Researcher: The target is a four helix bundle protein from Strongyloidea.

Target sequence: MYKKLINVAFSLARDLTELQQVVLSRRRGYLSFNSPFLVMGEAERDTFDRDTKKALSQLEHAIHRLSSQIAGGVLTARDEKKHLSLVVDSLNSYLKRTAKMVTDMR

Starting nanobody (VHH), numbered sequentially along its chain: QVQLQESGGGLVQAGGSLRLSCAASGQTSSIGSMGWFRQAPGKEREFVALINRGIGSTYYADSVQGRFTISRDNAETTVYLQMNSLKPEDTAVYYCAASRTVFLRTAEFFSYWGQGTQVTVSS

The two are predicted to dock like this:
Amino acid sequence: MYKKLINVAFSLARDLTELQQVVLSRRRGYLSFNSPFLVMGEAERDTFDRDTKKALSQLEHAIHRLSSQIAGGVLTARDEKKHLSLVVDSLNSYLKRTAKMVTDMR
Amino acid sequence: QVQLQESGGGLVQAGGSLRLSCAASGQTSSIGSMGWFRQAPGKEREFVALINRGIGSTYYADSVQGRFTISRDNAETTVYLQMNSLKPEDTAVYYCAASRTVFLRTAEFFSYWGQGTQVTVSS
């Protein structure tokens, strides 16, 4: 069980990194005058904002589910439970930094 | 690097059932999740269902929850969408999609797409 939850945490960190890469890719397109991504109208910005908010919400929900599994007694070892709780804290911090990156890009 | 092939679409009466299949080939080890999106004429492509690699968690759009079931074969290279209690509103082109991500369900995070299969539900 502990290994499965650690693998979930690793996947969440990787997904957050992928989300950051998509956001940075869009930002890079804004800075390139020869890029088709430079032509991003109001409707395209609204769609991007909506989709990145959905992605953040999906990852927040998945982190919450992991936290609930840790609290719900699936782990009997106290050290494993404490370690995974610290990992969840780190994931929540990473999520908040990612959300700030999305907000600051507007 | 990853090719996706859908099958199983067609015409069915309301209340009926269809089963869609999607086979992945190529560099399938890079897939973190596979799922289905659909697009009705004049509408945005919308998420339908997802199954993630390894842990096998499933996710459904609210509009299909309880009626559709996503599953996979033992090799995790083929996914199936069982569609029960079909409604005319389910009429769309259904696309198989795969992502390197595990939990994300918006289309922009899916790098690999099938050609689509038409599902038509008559009243």

Modeller: All structures and effects here come from computation, not from experimental measurement.

Researcher: What does p.Phe109Tyr do in the binder's CDR3?

Modeller: It is predicted to destabilize the complex greatly. Phe109 rests against the target's Leu19, Val22 and Ala55, whereas the tyrosine variant cannot be placed reliably. This nonpolar patch may be a poor home for a hydroxyl.

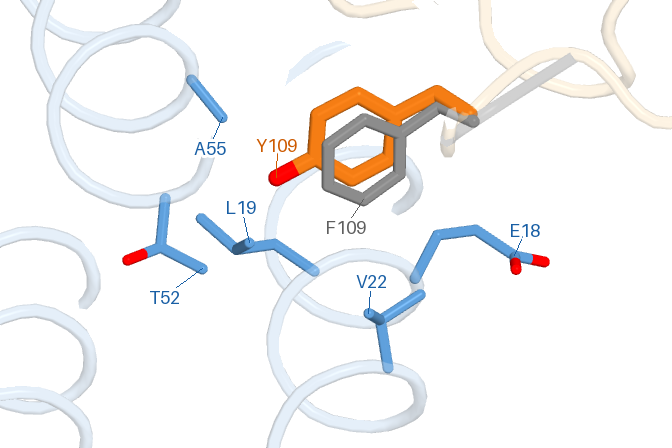
p.Phe109Tyr overlaid on the earlier pose near target Leu19, Val22 and Ala55, with the old side chain gray, the new one orange and target residues blue. Only one of the repeated predictions is pictured each time, with dashes for its possible hydrogen bonds; some don't hold up in repeat predictions, and the text doesn't count them.

Researcher: And p.Leu104Val, in the same loop?

Modeller: Predicted binding is much weaker. Leu104 contacts target Ala55 and Leu59, and with valine no dependable binding mode emerges. Valine is still hydrophobic, but it is shorter and branches near the backbone, so it may not reach them.

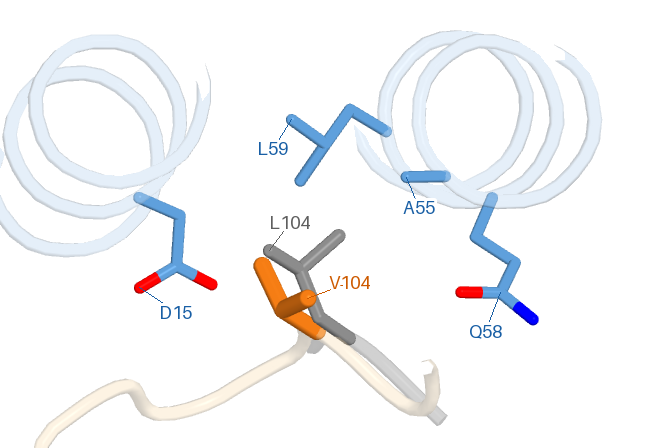
p.Leu104Val overlaid on the earlier pose near target Ala55 and Leu59.

Researcher: What about a polar residue there, p.Leu104Ser?

Modeller: It ranks far worse, and its placement is uncertain. Little serine probably cannot replace leucine's nonpolar surface against target Ala55 and Leu59.

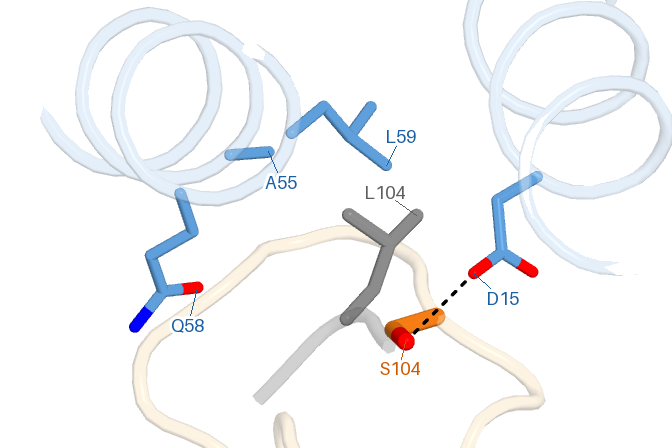
p.Leu104Ser beside target Asp15, Ala55, Gln58 and Leu59.

Researcher: How does p.Phe109Glu fare?

Modeller: Predicted affinity is far lower, with no trustworthy structure. The likely cost is losing the ring and bringing a charge to target Leu19, Val22 and Ala55, which cannot compensate it for shedding water.

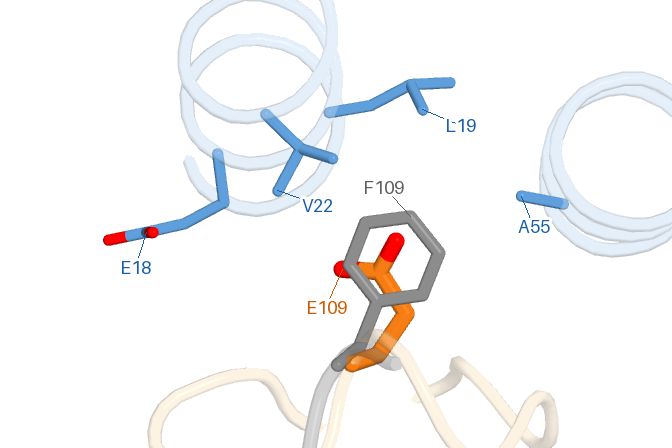
p.Phe109Glu overlaid on the earlier pose near target Glu18, Leu19, Val22 and Ala55.

Researcher: What happens with p.Phe103Met, also in CDR3?

Modeller: It ranks worse. Phe103 lies against target Ser11, Leu12 and Ala62 and makes a backbone hydrogen bond to Asp15. Flexible methionine may fill that site less steadily, though its pose is too uncertain to tell.

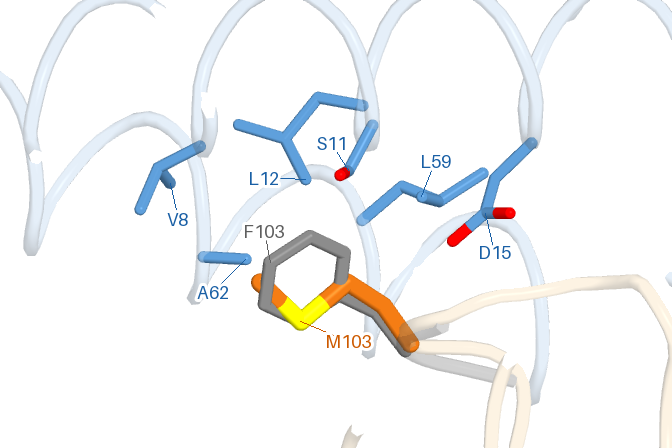
p.Phe103Met among target Ser11, Leu12, Asp15 and Ala62.

Researcher: And the pair p.Val102Met + p.Phe103Gln?

Modeller: Together they are predicted to be very harmful. Like its neighbour Phe103, binder Val102 touches target Ser11 and has a backbone hydrogen bond to Asp15. The variant has no reliable pose, and I cannot separate the two substitutions' effects.

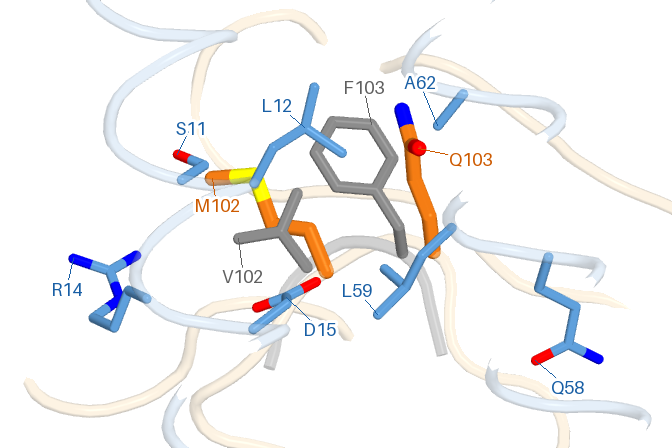
p.Val102Met + p.Phe103Gln overlaid on the earlier pose near target Ser11, Leu12 and Asp15.

Researcher: What does p.Thr101Gly do?

Modeller: Predicted binding is far weaker, so the starting design remains the current lead. Thr101 in CDR3 leans on target Asp15 and Glu18, while the variant's contacts are uncertain. Glycine removes the side chain and may also loosen the loop.

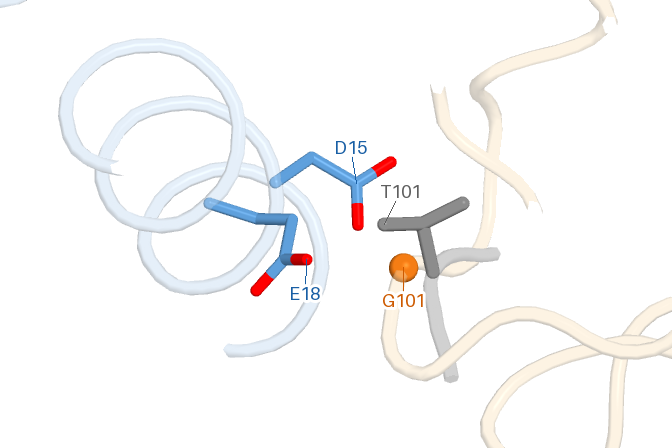
p.Thr101Gly beside target Asp15 and Glu18.

Researcher: In CDR2, what comes of p.Ile55Leu + p.Ser57Trp?

Modeller: This step is predicted to stabilize the complex and gives the new current lead. Leu55 keeps isoleucine's contact with target Val8. Ser57 has no consistent partner, but Trp57 reaches target Val8 and Arg65. Its broad ring plausibly covers more surface, although neither substitution is assessed alone.

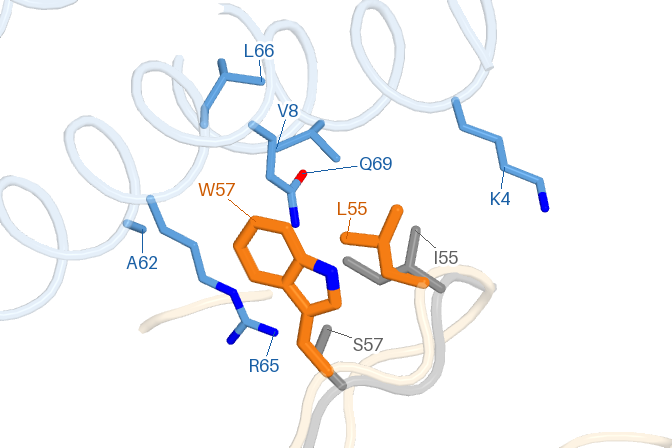
p.Ile55Leu + p.Ser57Trp near target Val8, Arg65, Leu66 and Gln69.

Researcher: On that background, what about p.Val102Ala?

Modeller: Predicted affinity is higher, and the substitution is carried forward. Alanine gives up the contact with target Ser11 but keeps the backbone hydrogen bond to Asp15, while binder Trp57 gains target Leu66 and Gln69. A smaller side chain may let the nanobody settle more snugly.

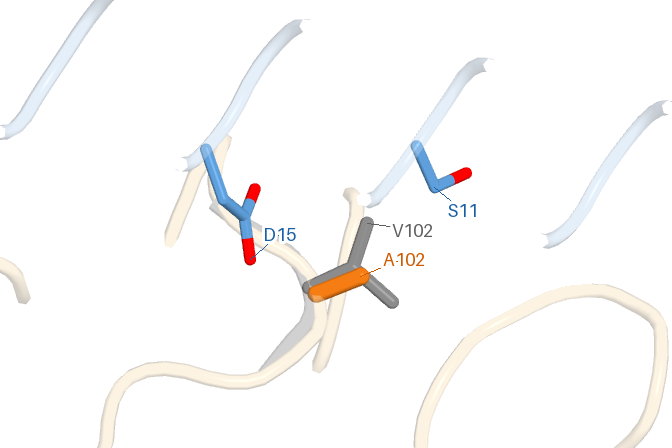
p.Val102Ala beside target Ser11 and Asp15.

Researcher: How does p.Leu104Asp compare?

Modeller: It is predicted to destabilize the complex severely, leaving no convincing pose. Aspartate would put a charge where leucine meets target Ala55 and Leu59, close to the target's acidic Asp15. Taken with valine and serine, this suggests a need for both length and hydrophobicity.

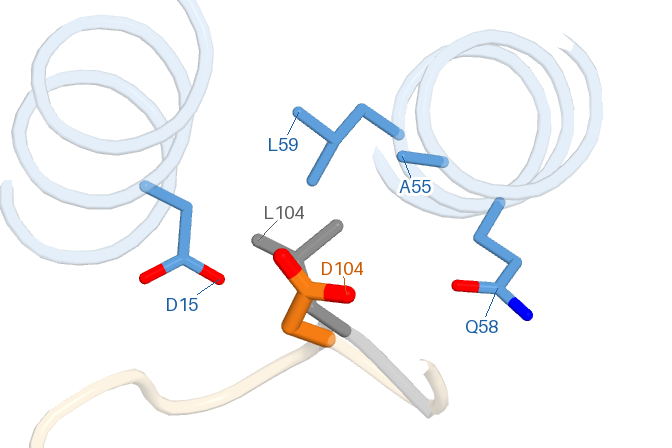
p.Leu104Asp overlaid on the earlier pose near target Asp15, Ala55 and Leu59.

Researcher: And p.Thr101Leu?

Modeller: It ranks about the same and is not kept. Leucine retains target Asp15 and Glu18 and adds Arg14. Binder Thr58 and Leu104 gain backbone hydrogen bonds to target Arg65 and Asp15 respectively, and binder Phe103 now presses against that aspartate. However, binder Phe109 loses target Leu19 and Val22, so gains and losses may cancel.

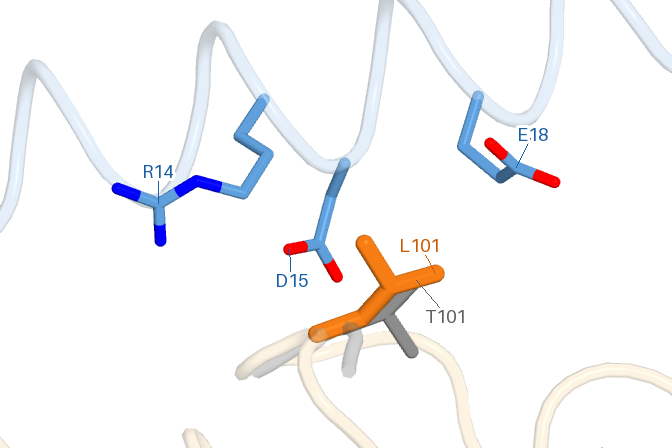
p.Thr101Leu beside target Arg14, Asp15 and Glu18.

Researcher: What about p.Tyr59Trp + p.Arg100Ile, spanning CDR2 and CDR3?

Modeller: Predicted binding is weaker than for the current lead. Tyr59 only grazes target Ala62 and Arg65, whereas tryptophan sits against both and His61. Isoleucine still touches target Glu18 but loses arginine's salt bridge to it. That loss may outweigh the added packing, but this step isolates neither substitution.

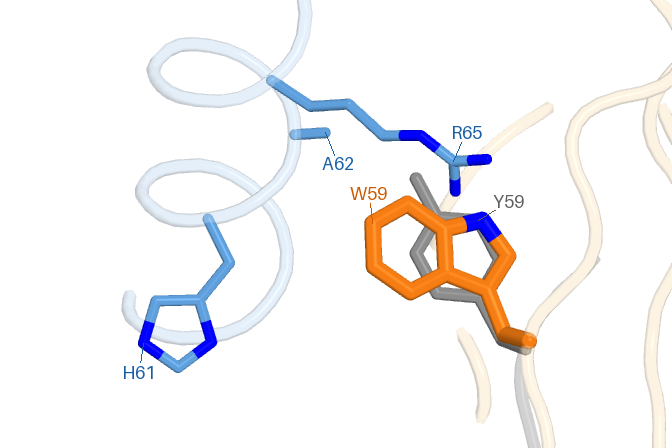
p.Tyr59Trp beside target His61, Ala62 and Arg65.

Researcher: What does p.Leu55Val change?

Modeller: Predicted affinity is essentially unchanged, so leucine stays. In the current lead it touches target Lys4 and Val8. Valine keeps only Val8, and binder Thr58 gains a backbone hydrogen bond to target Arg65. This position seems tolerant of different branched hydrophobic side chains.

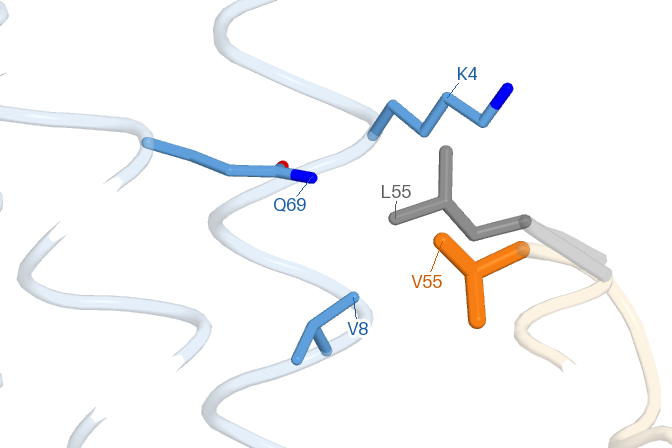
p.Leu55Val near target Lys4, Val8 and Gln69.

Researcher: Back in CDR3, how does p.Phe103Asn do?

Modeller: It is predicted to be harmless, ranking about level, and is not adopted. Asparagine loses target Ser11 but keeps Leu12, Ala62 and the backbone bond to Asp15, and adds a side-chain hydrogen bond to that aspartate. Binder Trp57 also gains target Ala62. The new polar bond, which methionine cannot offer, may make up for the ring, though methionine is assessed on an earlier background.

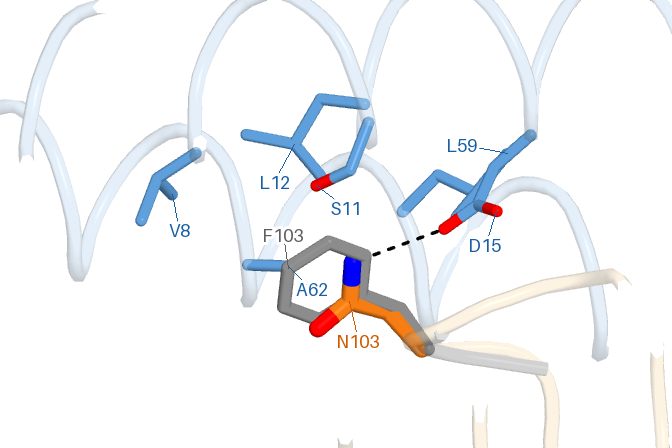
p.Phe103Asn among target Ser11, Leu12, Asp15 and Ala62.

Researcher: And the CDR3 charge reversal p.Glu108Arg?

Modeller: Predicted binding is stronger, making this the current lead. Glu108 forms a salt bridge with target Arg26 but sits near the like charge of target Asp51. Arginine instead pairs with Asp51 and lies against it and target Phe48. Turning repulsion into attraction probably helps, even though binder Trp57 loses target Gln69.

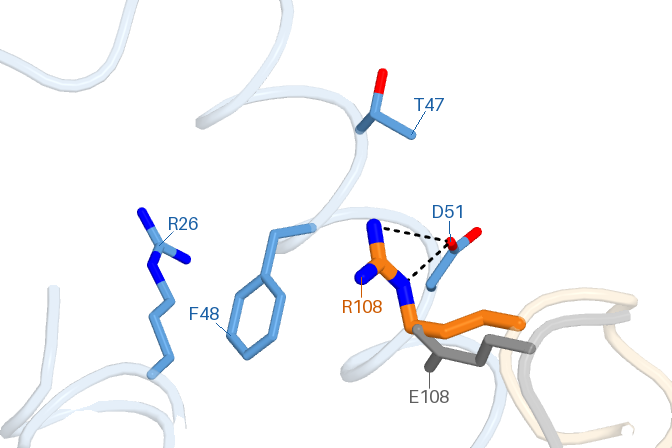
p.Glu108Arg near target Arg26, Phe48 and Asp51.

Researcher: What follows from p.Leu104Ser + p.Arg108Tyr?

Modeller: The pair ranks far worse. Ser104 loses target Ala55 and Leu59 and merely brushes Asp15 and Gln58. Tyr108 contacts target Val22, Arg26, Phe48 and Asp51 and hydrogen bonds to Arg26, but the salt bridge is gone. Serine alone is predicted to be very harmful in the starting design, so it could explain the drop; tyrosine's own effect is unresolved.

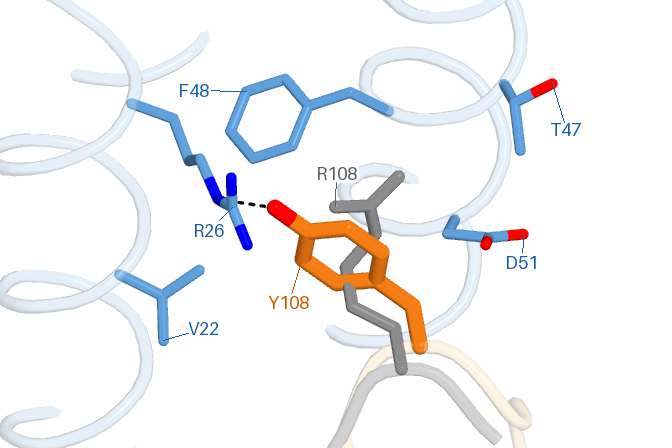
p.Arg108Tyr near target Val22, Arg26, Phe48 and Asp51.

Researcher: How about p.Phe109Trp?

Modeller: Predicted affinity is about the same, and phenylalanine stays. Tryptophan preserves the contacts with target Leu19, Val22 and Ala55 and adds Glu18. The patch apparently accepts a larger, mostly nonpolar ring more readily than tyrosine's hydroxyl or glutamate's charge.

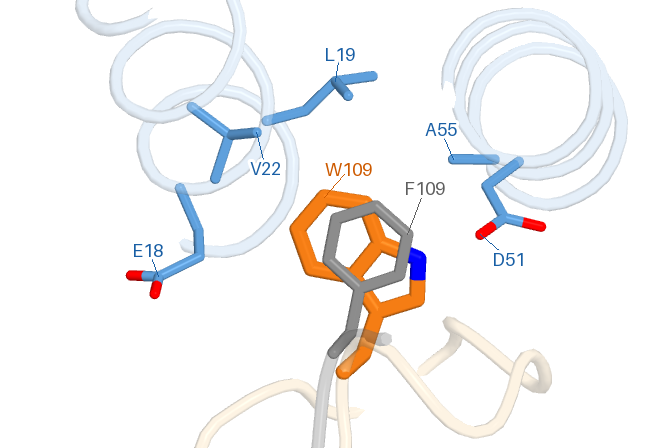
p.Phe109Trp beside target Glu18, Leu19, Val22 and Ala55.

Researcher: Which design is best overall?

Modeller: The one carrying p.Ile55Leu + p.Ser57Trp + p.Val102Ala + p.Glu108Arg. It ranks far better than the start, and its interface with the target's helices is confidently predicted.

Final sequence: QVQLQESGGGLVQAGGSLRLSCAASGQTSSIGSMGWFRQAPGKEREFVALINRGLGWTYYADSVQGRFTISRDNAETTVYLQMNSLKPEDTAVYYCAASRTAFLRTARFFSYWGQGTQVTVSS

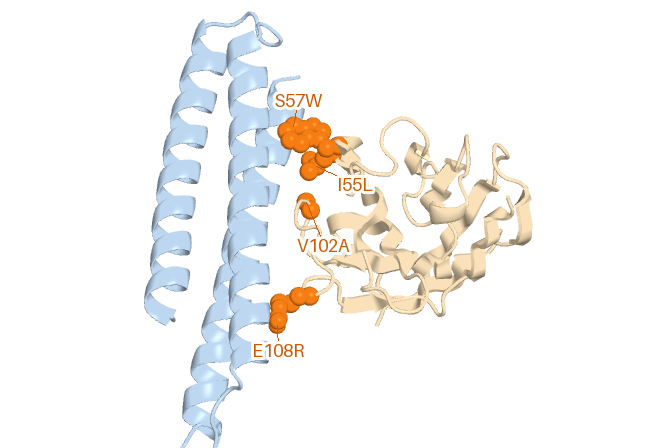
The whole final complex, with the target pale blue, the binder pale orange and side chains that differ from the start as orange spheres.

Researcher: So what does this target want from a binder?

Modeller: The predictions favor an interface carried mainly by CDR3, with leucine at 104 against target Ala55 and Leu59, and phenylalanine or tryptophan at 109 over target Leu19 and Val22. Backbone hydrogen bonds tie binder positions 102 and 103 to target Asp15, and binder Arg105 to target Gln58. Around these, the preference is for threonine or leucine at 101, small alanine at 102, phenylalanine or asparagine at 103, and arginine at 108 facing target Asp51. In CDR2, a branched hydrophobic residue at 55 together with tryptophan at 57 covers target Val8, Arg65 and Leu66.

The predictions argue against shorter or polar residues at binder position 104, tyrosine or glutamate at 109, glycine at 101 and methionine at 103. More tentatively, they favor preserving the salt bridge between binder Arg100 and target Glu18.